# Mutations in an antibody Fv modelled against a bacterial DUF7352 protein

A glutamate, set between a pair of glycines and a phenylalanine, marks the site on the bacterial DUF7352 domain-containing protein against which this antibody Fv was designed. All structures and binding changes described here were computed, the latter from a model's assessment of each predicted interface, and none was measured.

Target sequence: MKVVWKYELNKRGIVFAKMPLGAEILSIQAQNNVPCIWALVDPEAELTDRAFETLATGEKVEDDNRRKYIGTYQMYGGEFVFHCFELLKK

Starting Fv: VH: QVQLQQSGPGLVKPSQTLSLTCGISGDSVNNPLAQFNWLRQSPSRGLEWLGRTKIFQSARNDYAVSMKSRITINPDTSRNQFSLQLNSVTPEDTAVYYCARLMLDEEYLFTIYFDVWGRGTLVTVSS VL: QSVLTQPPSASGTPGQRVTISCSGSSSNIGGNGVNWYQQVPGKPPKLLIYYNEKRSSGVSDRFSGSKSGTSASLAISGLQSEDEADYYCEAWDNSPRELVFGGGTKLTVL

Predicted complex (target, then binder):
């Protein structure tokens, strides 16, 4: 059985979230100015760390083939626009 | 050590354009984690946000609803500064004008606040 | 007339605790964090408290903030003469999408 769980991202830069193994990232959106990832998970799977990097428009993105684009969202009515990437293991 | 240095005339005649400039040291007007703003303060209206410039947004500068028909805020990346132009001024526009940096907090809930302010410029609108 | 409502003045004697209120609506304080600024006469505002309760770097723990519903409060304990200043609350307003301030509170220390 799979369900959708929400994971809040509460800072810039690299954030680790503990997700059930095999979790599928569905989307990222701001909810009340809090960035949230929704993932399709098996609640019975063991937890593993997943890493996400948040960058503002105009910030440098390292070209090291480790980043999978997750999504873009706006905060404060568009005052800041952020881009989220998952950092994949090498 | 970020500093904001304001310049511009202190006296403007009614119906003319108020024009101010804010120089930035210790940061860049292109800083993607910051936005550069103009505010003003008067006894009758208190502290008012006027608008900001956003270089890396898909858009236009964002202005207070009450001001958007008369205001322009432009960045100047080559001089590392940003400007305010307020058209068709009246005596109600007399105020101390501030430039300020709105900064995105590094650690807490993507919060925003004004962390650096210029010294202020008194602008009087009078015949 | 400011979007956020503050009392125009407050006073206390050294050592007392003083609170300053800030009242807004669901579109600003009700849904967003509140910042507080201190302004000493002749100087620009200085960030004191951000996101309801967090103290800016170098701010004494005598200053504290809180939020409940559509209202916020700044408290100053152990009042000192150097606390005499104007205090402003500020928040993002979702409609019409702008930053809004309170009218300011002039604190007098007797």
């Amino acid at each position: 059985m799979k369900v959708v769980w929400k994971y809040e991202l509460n800072k810039r830069g690299i954030v680790f979230a503990k997700m059930p193994l095999g979790a599928e990232i569905l989307s990222i959106q701001a909810q009340n100015n809090v960035p949230c990832i929704w993932a399709l998970v098996d609640p019975e799977a063991e937890l593993t760390d997943r890493a996400f990097e948040t960058l503002a428009t105009g910030e440098k993105v390292e070209d090291d083939n480790r980043r999978k684009y997750i999504g873009t969202y706006q905060m404060y009515g568009g005052e800041f626009v952020f881009h989220c990437f998952e950092l994949l293991k090498k | 050590q970020v500093q904001l240095q304001q310049s511009g005339p202190g006296l403007v005649k009614p119906s003319q354009t108020l024009s101010l400039t804010c120089g930035i040291s210790g940061d860049s007007v292109n800083n993607p984690l910051a936005q550069f703003n103009w505010l003003r303060q008067s006894p009758s209206r208190g502290l008012e946000w006027l608008g900001r410039t956003k270089i890396f947004q898909s858009a236009r500068n964002d202005y207070a609803v009450s001001m958007k028909s008369r205001i322009t805020i432009n960045p100047d990346t080559s001089r590392n500064q940003f400007s305010l132009q307020l058209n068709s001024v009246t005596p109600e526009d007399t105020a101390v004008y501030y430039c300020a940096r709105l900064m995105l907090d590094e650690e807490y809930l993507f919060t925003i606040y004004f962390d650096v302010w210029g010294r202020g410029t008194l602008v009087t609108v009078s015949s | 007339q400011s979007v956020l409502t503050q009392p125009p003045s407050a006073s206390g004697t050294p050592g007392q605790r003083v609170t300053i209120s800030c009242s807004g609506s669901s579109s600003n304080i009700g849904g967003n964090g509140v910042n507080w600024y201190q302004q000493v006469p002749g100087k620009p505002p200085k960030l004191l408290i951000y996101y309801n309760e967090k103290r800016s770097s170098g701010v004494s723990d005598r200053f504290s903030g809180s939020k409940s519903g559509t209202s916020a409060s700044l408290a100053i304990s152990g009042l000192q003469s150097e606390d005499e200043a104007d205090y402003y609350c500020e928040a993002w307003d979702n409609s019409p999408r702008e930053l809004v301030f309170g009218g300011g509170t002039k604190l007098t220390v007797l």

Residues are numbered sequentially along each chain. In the starting model, heavy-chain Q35 and R52 engaged that glutamate, target E79. CDR-H3 lay against target N10 to R12, Y76, F80 and F82, while heavy-chain P32, L33 and F56 covered target T57 to E59. Each variant was made from, and compared with, the current lead.

## Heavy-chain F110D

Heavy-chain F110D, in CDR-H3, improved the modelled interface and became the current lead. The phenylalanine had spread across target N10, K11, R12, P35, M75 and neighbouring residues. Aspartate kept the backbone hydrogen bond to target Y76 and bonded to N10 through both backbone and side chain. Heavy-chain L109 now covered much of the ring's former surface, so a short polar residue may have let the loop settle better.

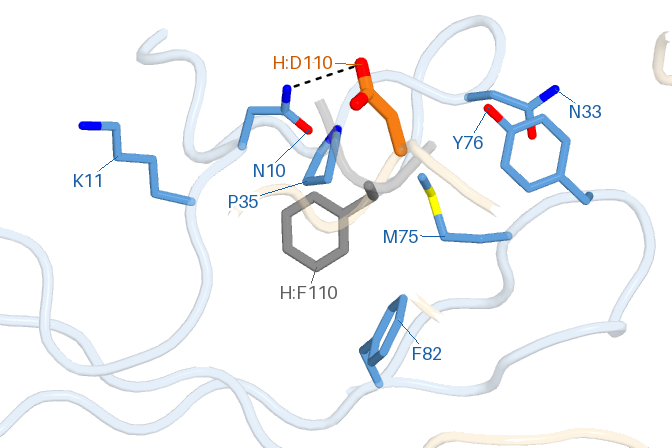
Heavy-chain F110D, with the old side chain in gray, the new in orange, and target residues including N10, M75 and Y76 in blue. Each close-up shows one of several predicted models, with close polar atoms joined by dashes; the discussion ignores those that don't recur across predictions.

## Light-chain G31S

With light-chain G31S, the modelled interface was essentially unchanged, and the current lead stood. Neither residue at this CDR-L1 position made steady contact with the target, which probably explains the indifference.

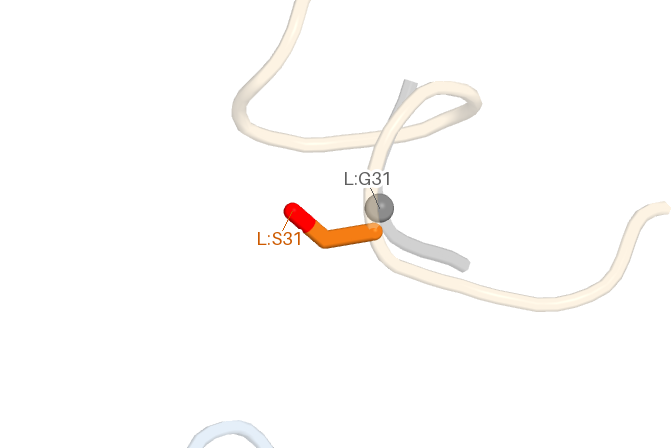
Light-chain G31S, with no target residue near enough to be drawn.

## Heavy-chain L109R

Heavy-chain L109R caused the modelled interface to deteriorate sharply. This CDR-H3 leucine had nestled among target N10, K11, R12, P35, T54 and F82. Arginine added hydrogen bonds to target Y73 and the backbones of K11 and T54, but lost P35. Confining a positive charge beside target K11 and R12 plausibly cost more than those bonds returned.

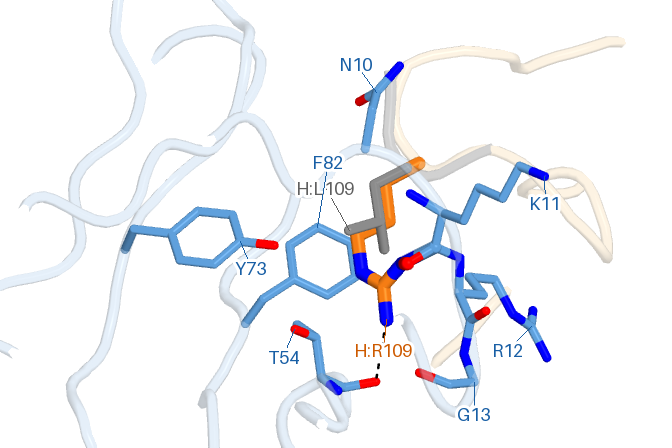
Heavy-chain L109R among target residues including K11, R12, T54, Y73 and F82.

## Heavy-chain F56M

The heavy-chain F56M variant gave a modelled interface that deteriorated. The CDR-H2 phenylalanine had rested against target T57, whereas the more flexible methionine found no steady contact. Losing that small patch may account for the decline.

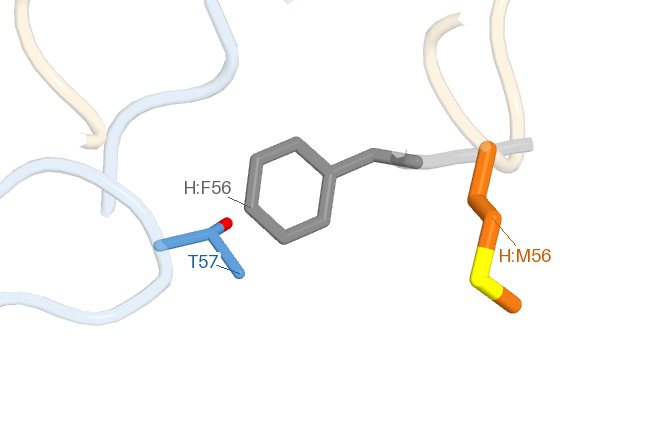
Heavy-chain F56M beside target T57.

## Heavy-chain L33Q

After heavy-chain L33Q, the modelled interface deteriorated greatly. The CDR-H1 leucine had lain against target R12 and E59, probably using the nonpolar stems of their side chains. The glutamine variant could not be placed reliably on the target, so no new contacts could explain the loss.

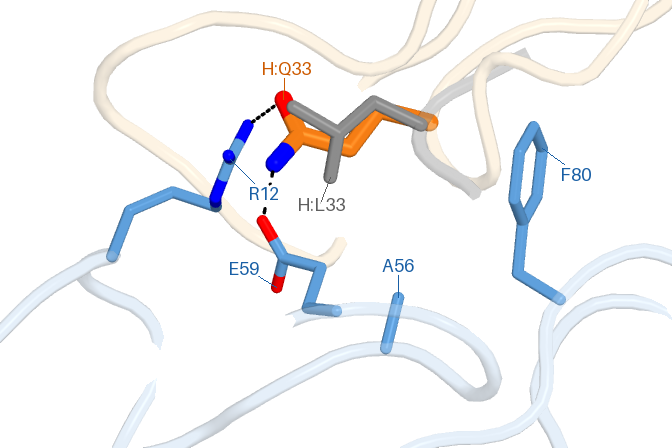
Heavy-chain L33Q with target R12, A56, E59 and F80.

## Heavy-chain R52V, F56Y and L104F

When heavy-chain R52V, F56Y and L104F were combined, the modelled interface deteriorated. Valine at CDR-H2 position 52 gave up the salt bridge to target E79 and only grazed that residue. Tyrosine at 56 reached target T57 and G58, while phenylalanine at CDR-H3 position 104 kept target F80 and F82 but exchanged R12 for Y76. The lost salt bridge was a plausible cause, although no mutation was isolated.

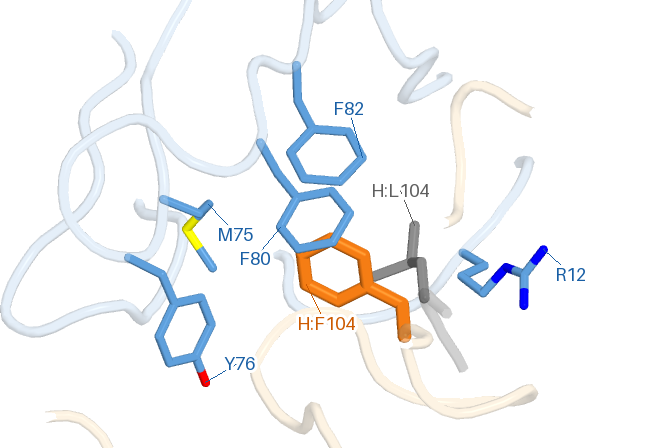
Heavy-chain L104F with target R12, M75, Y76, F80 and F82.

## Heavy-chain D105S and D110E with light-chain N94F

Heavy-chain D105S and D110E, together with light-chain N94F, made the modelled interface deteriorate. Serine at 105 preserved the backbone bond to target R12. The longer glutamate at 110 lost the bonds to target N10 and Y76, leaning instead on M75, Y76 and F80, and the light-chain phenylalanine also met Y76. The pose shifted and heavy-chain Q35 lost target E79 and F80, so the cost could not be assigned to one mutation.

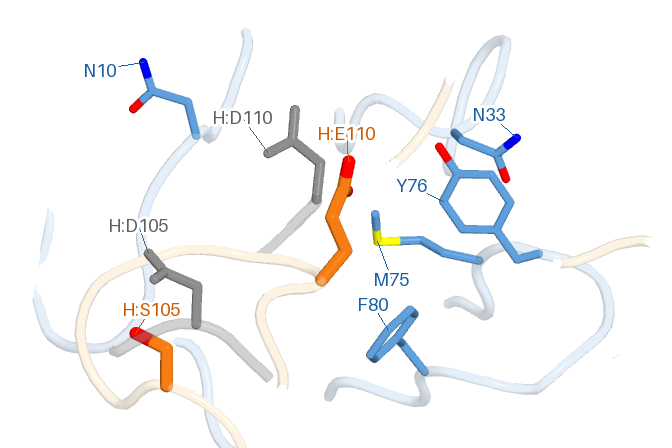
Heavy-chain D110E and D105S with target N10, N33, M75, Y76 and F80.

## Heavy-chain E107S

Heavy-chain E107S left the modelled interface much as it was and was not retained. Serine lost the salt bridge to target K11 but kept the backbone-to-backbone hydrogen bond with R12. The charge pair at this CDR-H3 position therefore appeared to contribute little.

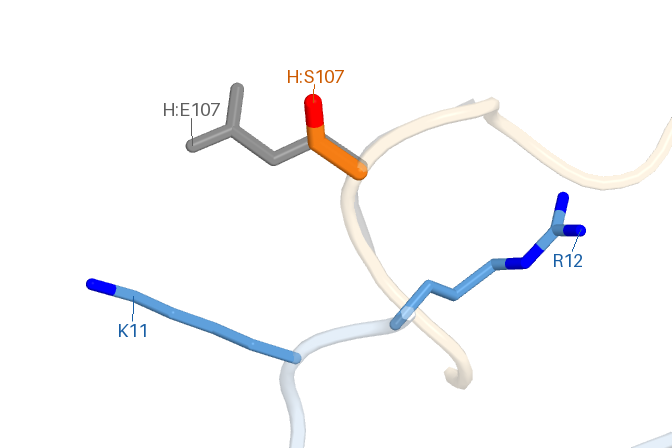
Heavy-chain E107S beside target K11 and R12.

## Heavy-chain L104V

On introducing heavy-chain L104V, the modelled interface deteriorated. Leucine had spanned target R12, F80 and F82. Valine still met both rings and made a backbone hydrogen bond to R12, but no longer nestled against it, suggesting that the side chain was too short.

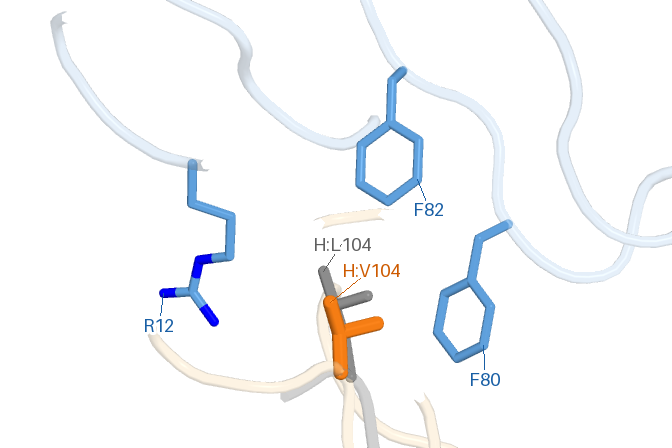
Heavy-chain L104V with target R12, F80 and F82.

## Heavy-chain F56S

Heavy-chain F56S also made the modelled interface deteriorate. Serine lost the ring's contact with target T57, and nearby contacts rearranged: heavy-chain P32 moved from target E59 to T57, and heavy-chain L33 lost target R12. The ring may have helped to steady this edge of the interface.

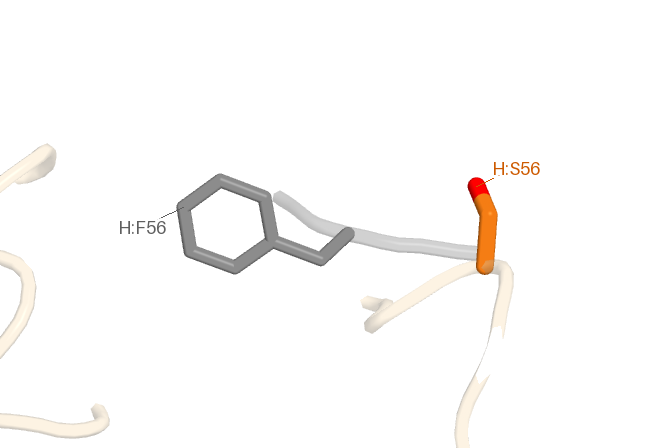
Heavy-chain F56S, with the old binder laid onto the new pose and no target residue close enough to be drawn.

## Heavy-chain Q35R and F56Q

Pairing heavy-chain Q35R with F56Q improved the modelled interface, and both mutations entered the current lead. Arginine at CDR-H1 position 35 kept the bond to the backbone of target E79 and the contact with F80, and added a salt bridge to E79. Glutamine at 56 had no steady contact, like methionine and serine before it, and heavy-chain D110 loosened from target N10. The new charge pair may have outweighed these losses, but neither mutation was tested alone.

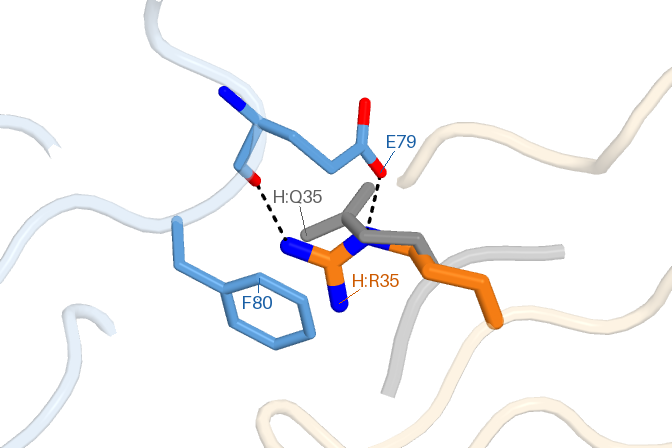
Heavy-chain Q35R beside target E79 and F80.

## Heavy-chain R35N, Y108F and D110N

With heavy-chain R35N, Y108F and D110N, the modelled interface improved again, and this variant became the current lead. Asparagine at 35 gave up the salt bridge and the F80 contact but hydrogen-bonded to both the backbone and side chain of target E79. Phenylalanine at CDR-H3 position 108 met target N10 and K11, as tyrosine had. Asparagine at 110 restored the bonds to target N10, while heavy-chain R52 and Q57 gained bonds to the backbone of target G78. Credit could not be divided, but a positive charge at 35 was evidently dispensable.

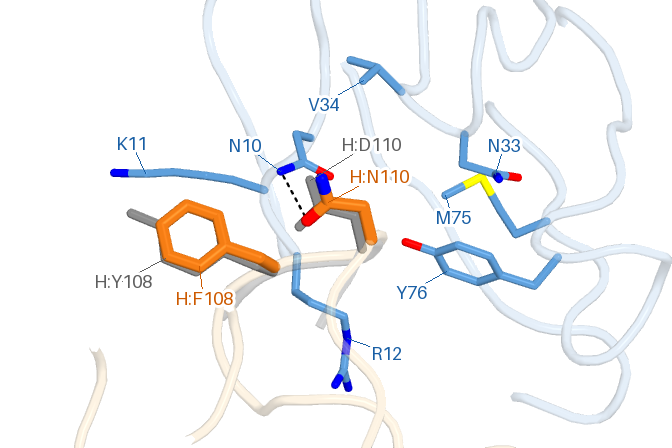
Heavy-chain D110N and Y108F with target residues including N10, K11 and Y76.

## Heavy-chain N30S and N110F

The combination of heavy-chain N30S and N110F made the modelled interface deteriorate steeply. CDR-H1 position 30 had no steady contact before or after. Phenylalanine at 110 touched target N10 and V34 and kept its backbone bond to Y76, but lost the hydrogen bonds to N10, making it the likelier cause.

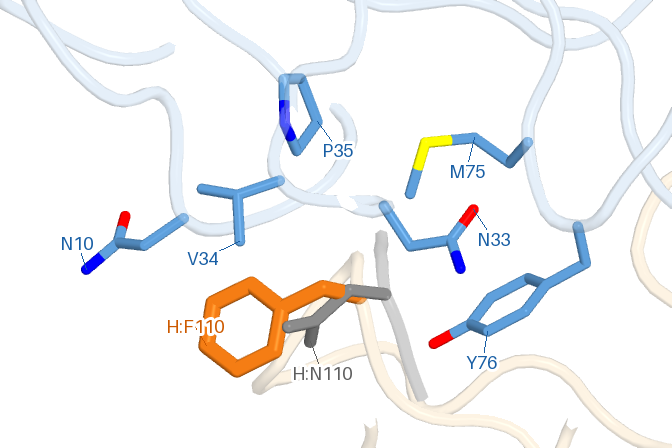
Heavy-chain N110F with target residues including N10, V34 and Y76.

## Heavy-chain N110F

Heavy-chain N110F alone sufficed for the modelled interface to deteriorate sharply. The ring lay against target V34 and P35, again without bonds to N10. Heavy-chain P32, L33 and L104 lost target G58, E59 and R12, respectively, suggesting that bulk here disturbed the fit well beyond its own neighbours.

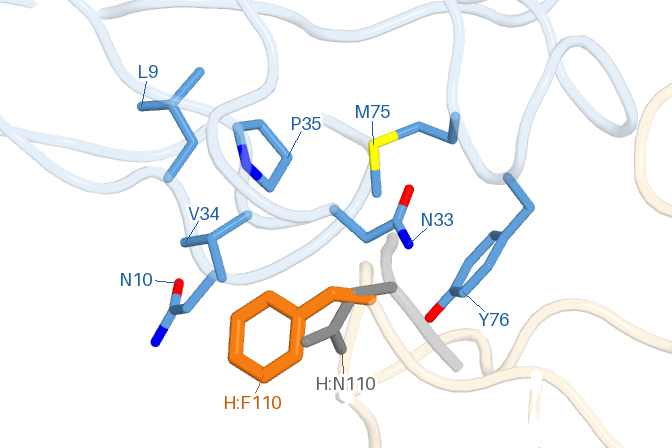
Heavy-chain N110F with target residues including N10, V34, P35 and Y76.

## Heavy-chain P32V and N110F

Under heavy-chain P32V with N110F, the modelled interface deteriorated markedly. Proline had sat against target G58 and E59, whereas valine only brushed A56, T57, E59 and F80. Phenylalanine again touched target N10 without bonding to it. Because N110F was so costly alone, the effect of valine remained unclear.

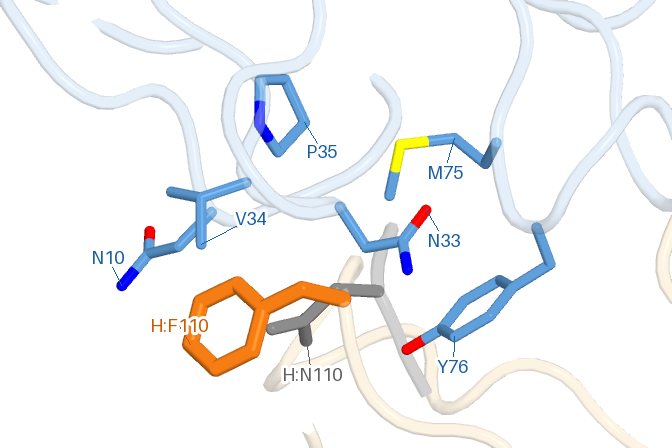
Heavy-chain N110F with target residues including N10, M75 and Y76.

## Heavy-chain Q57S and N110F

Heavy-chain Q57S with N110F likewise produced a large deterioration in the modelled interface. The CDR-H2 glutamine had bonded to the backbones of target G78 and V81, while the shorter serine made no steady contact. The ring at 110 recovered much of its starting surface, including target K11, R12, P35, M75 and F82, yet this broad contact brought no rescue. Any separate cost of serine was obscured.

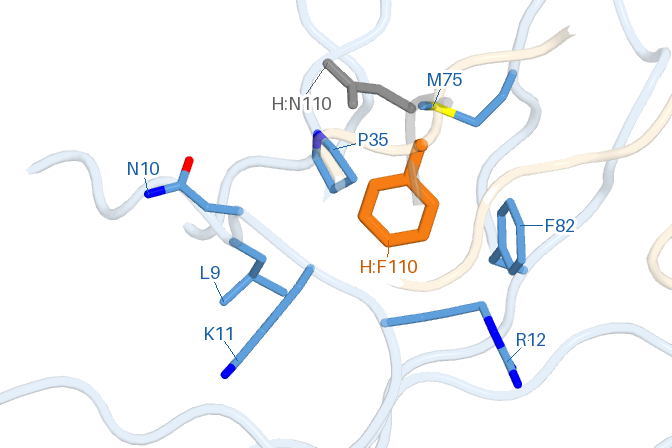
Heavy-chain N110F with target residues including K11, R12, P35, M75 and F82.

## Heavy-chain F108Y and N110F

Restoring the starting residues through heavy-chain F108Y and N110F made the modelled interface deteriorate heavily. Tyrosine lost target K11 and only skimmed N10, and phenylalanine again lacked the bonds to N10. Since N110F alone had a similar outcome, this variant did not establish which ring suited position 108.

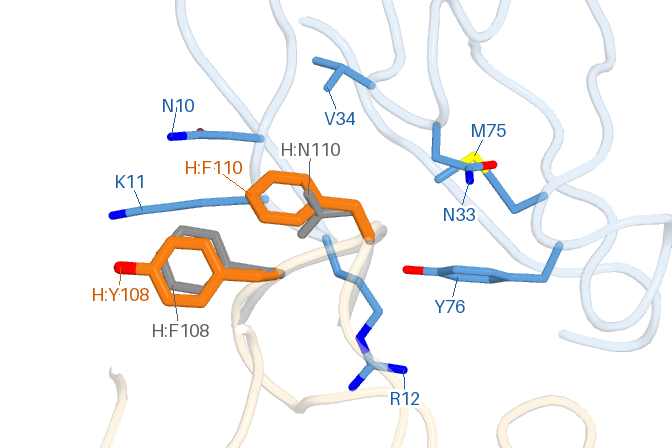
Heavy-chain N110F and F108Y with target residues including N10, K11 and Y76.

## Heavy-chain L104Y

For heavy-chain L104Y, the modelled interface deteriorated severely. Tyrosine kept target F80 and F82 but abandoned R12 for M75 and Y76, and heavy-chain Q57 lost contacts with target G78 and V81. Valine, phenylalanine and tyrosine had all lost leucine's close fit against R12, suggesting that the space suited a medium-sized aliphatic side chain.

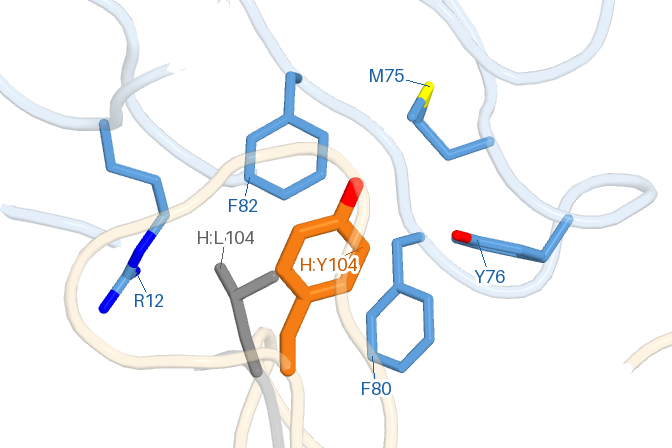
Heavy-chain L104Y with target R12, M75, Y76, F80 and F82.

## The resulting design

The best design was the lead formed by heavy-chain R35N, Y108F and D110N. It differed from the start by heavy-chain Q35N, F56Q, Y108F and F110N, with the light chain unchanged. Its modelled interface was greatly improved and confidently predicted, and in it heavy-chain Q56 rested against target T57 and G58.

Final Fv: VH: QVQLQQSGPGLVKPSQTLSLTCGISGDSVNNPLANFNWLRQSPSRGLEWLGRTKIQQSARNDYAVSMKSRITINPDTSRNQFSLQLNSVTPEDTAVYYCARLMLDEEFLNTIYFDVWGRGTLVTVSS VL: QSVLTQPPSASGTPGQRVTISCSGSSSNIGGNGVNWYQQVPGKPPKLLIYYNEKRSSGVSDRFSGSKSGTSASLAISGLQSEDEADYYCEAWDNSPRELVFGGGTKLTVL

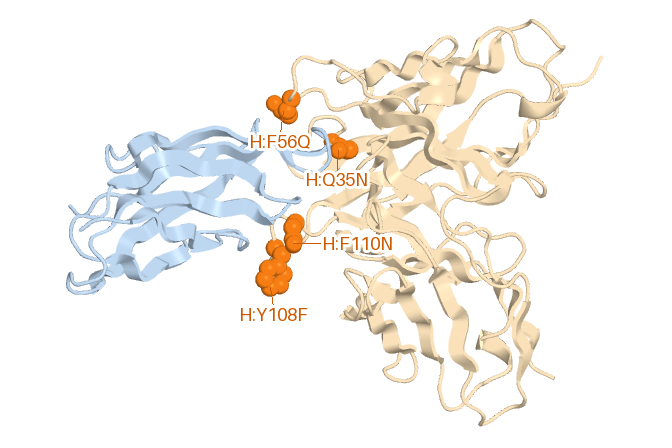
The whole final complex, with the target in pale blue, the binder in pale orange and side chains that differ from the start as orange spheres.

## What the target asks of a binder

The predictions favored leucines at three heavy-chain positions: 33 against target R12 and E59, 104 between target R12, F80 and F82, and 109 in the hollow beside target P35 and T54. At heavy-chain 110 they favored a short polar side chain, asparagine or aspartate, able to bond to target N10. Target E79 was best served by hydrogen bonds from asparagine at heavy-chain 35 and a salt bridge from heavy-chain R52, although both preferences rested on combined mutations. The side chains at heavy-chain 107 and light-chain 31 appeared to matter little.

The predictions argued against glutamine at heavy-chain 33, arginine at 109, valine or an aromatic ring at 104, and lone changes to methionine or serine at 56. Most consistently, they disfavored phenylalanine at heavy-chain 110, however much of the target it covered.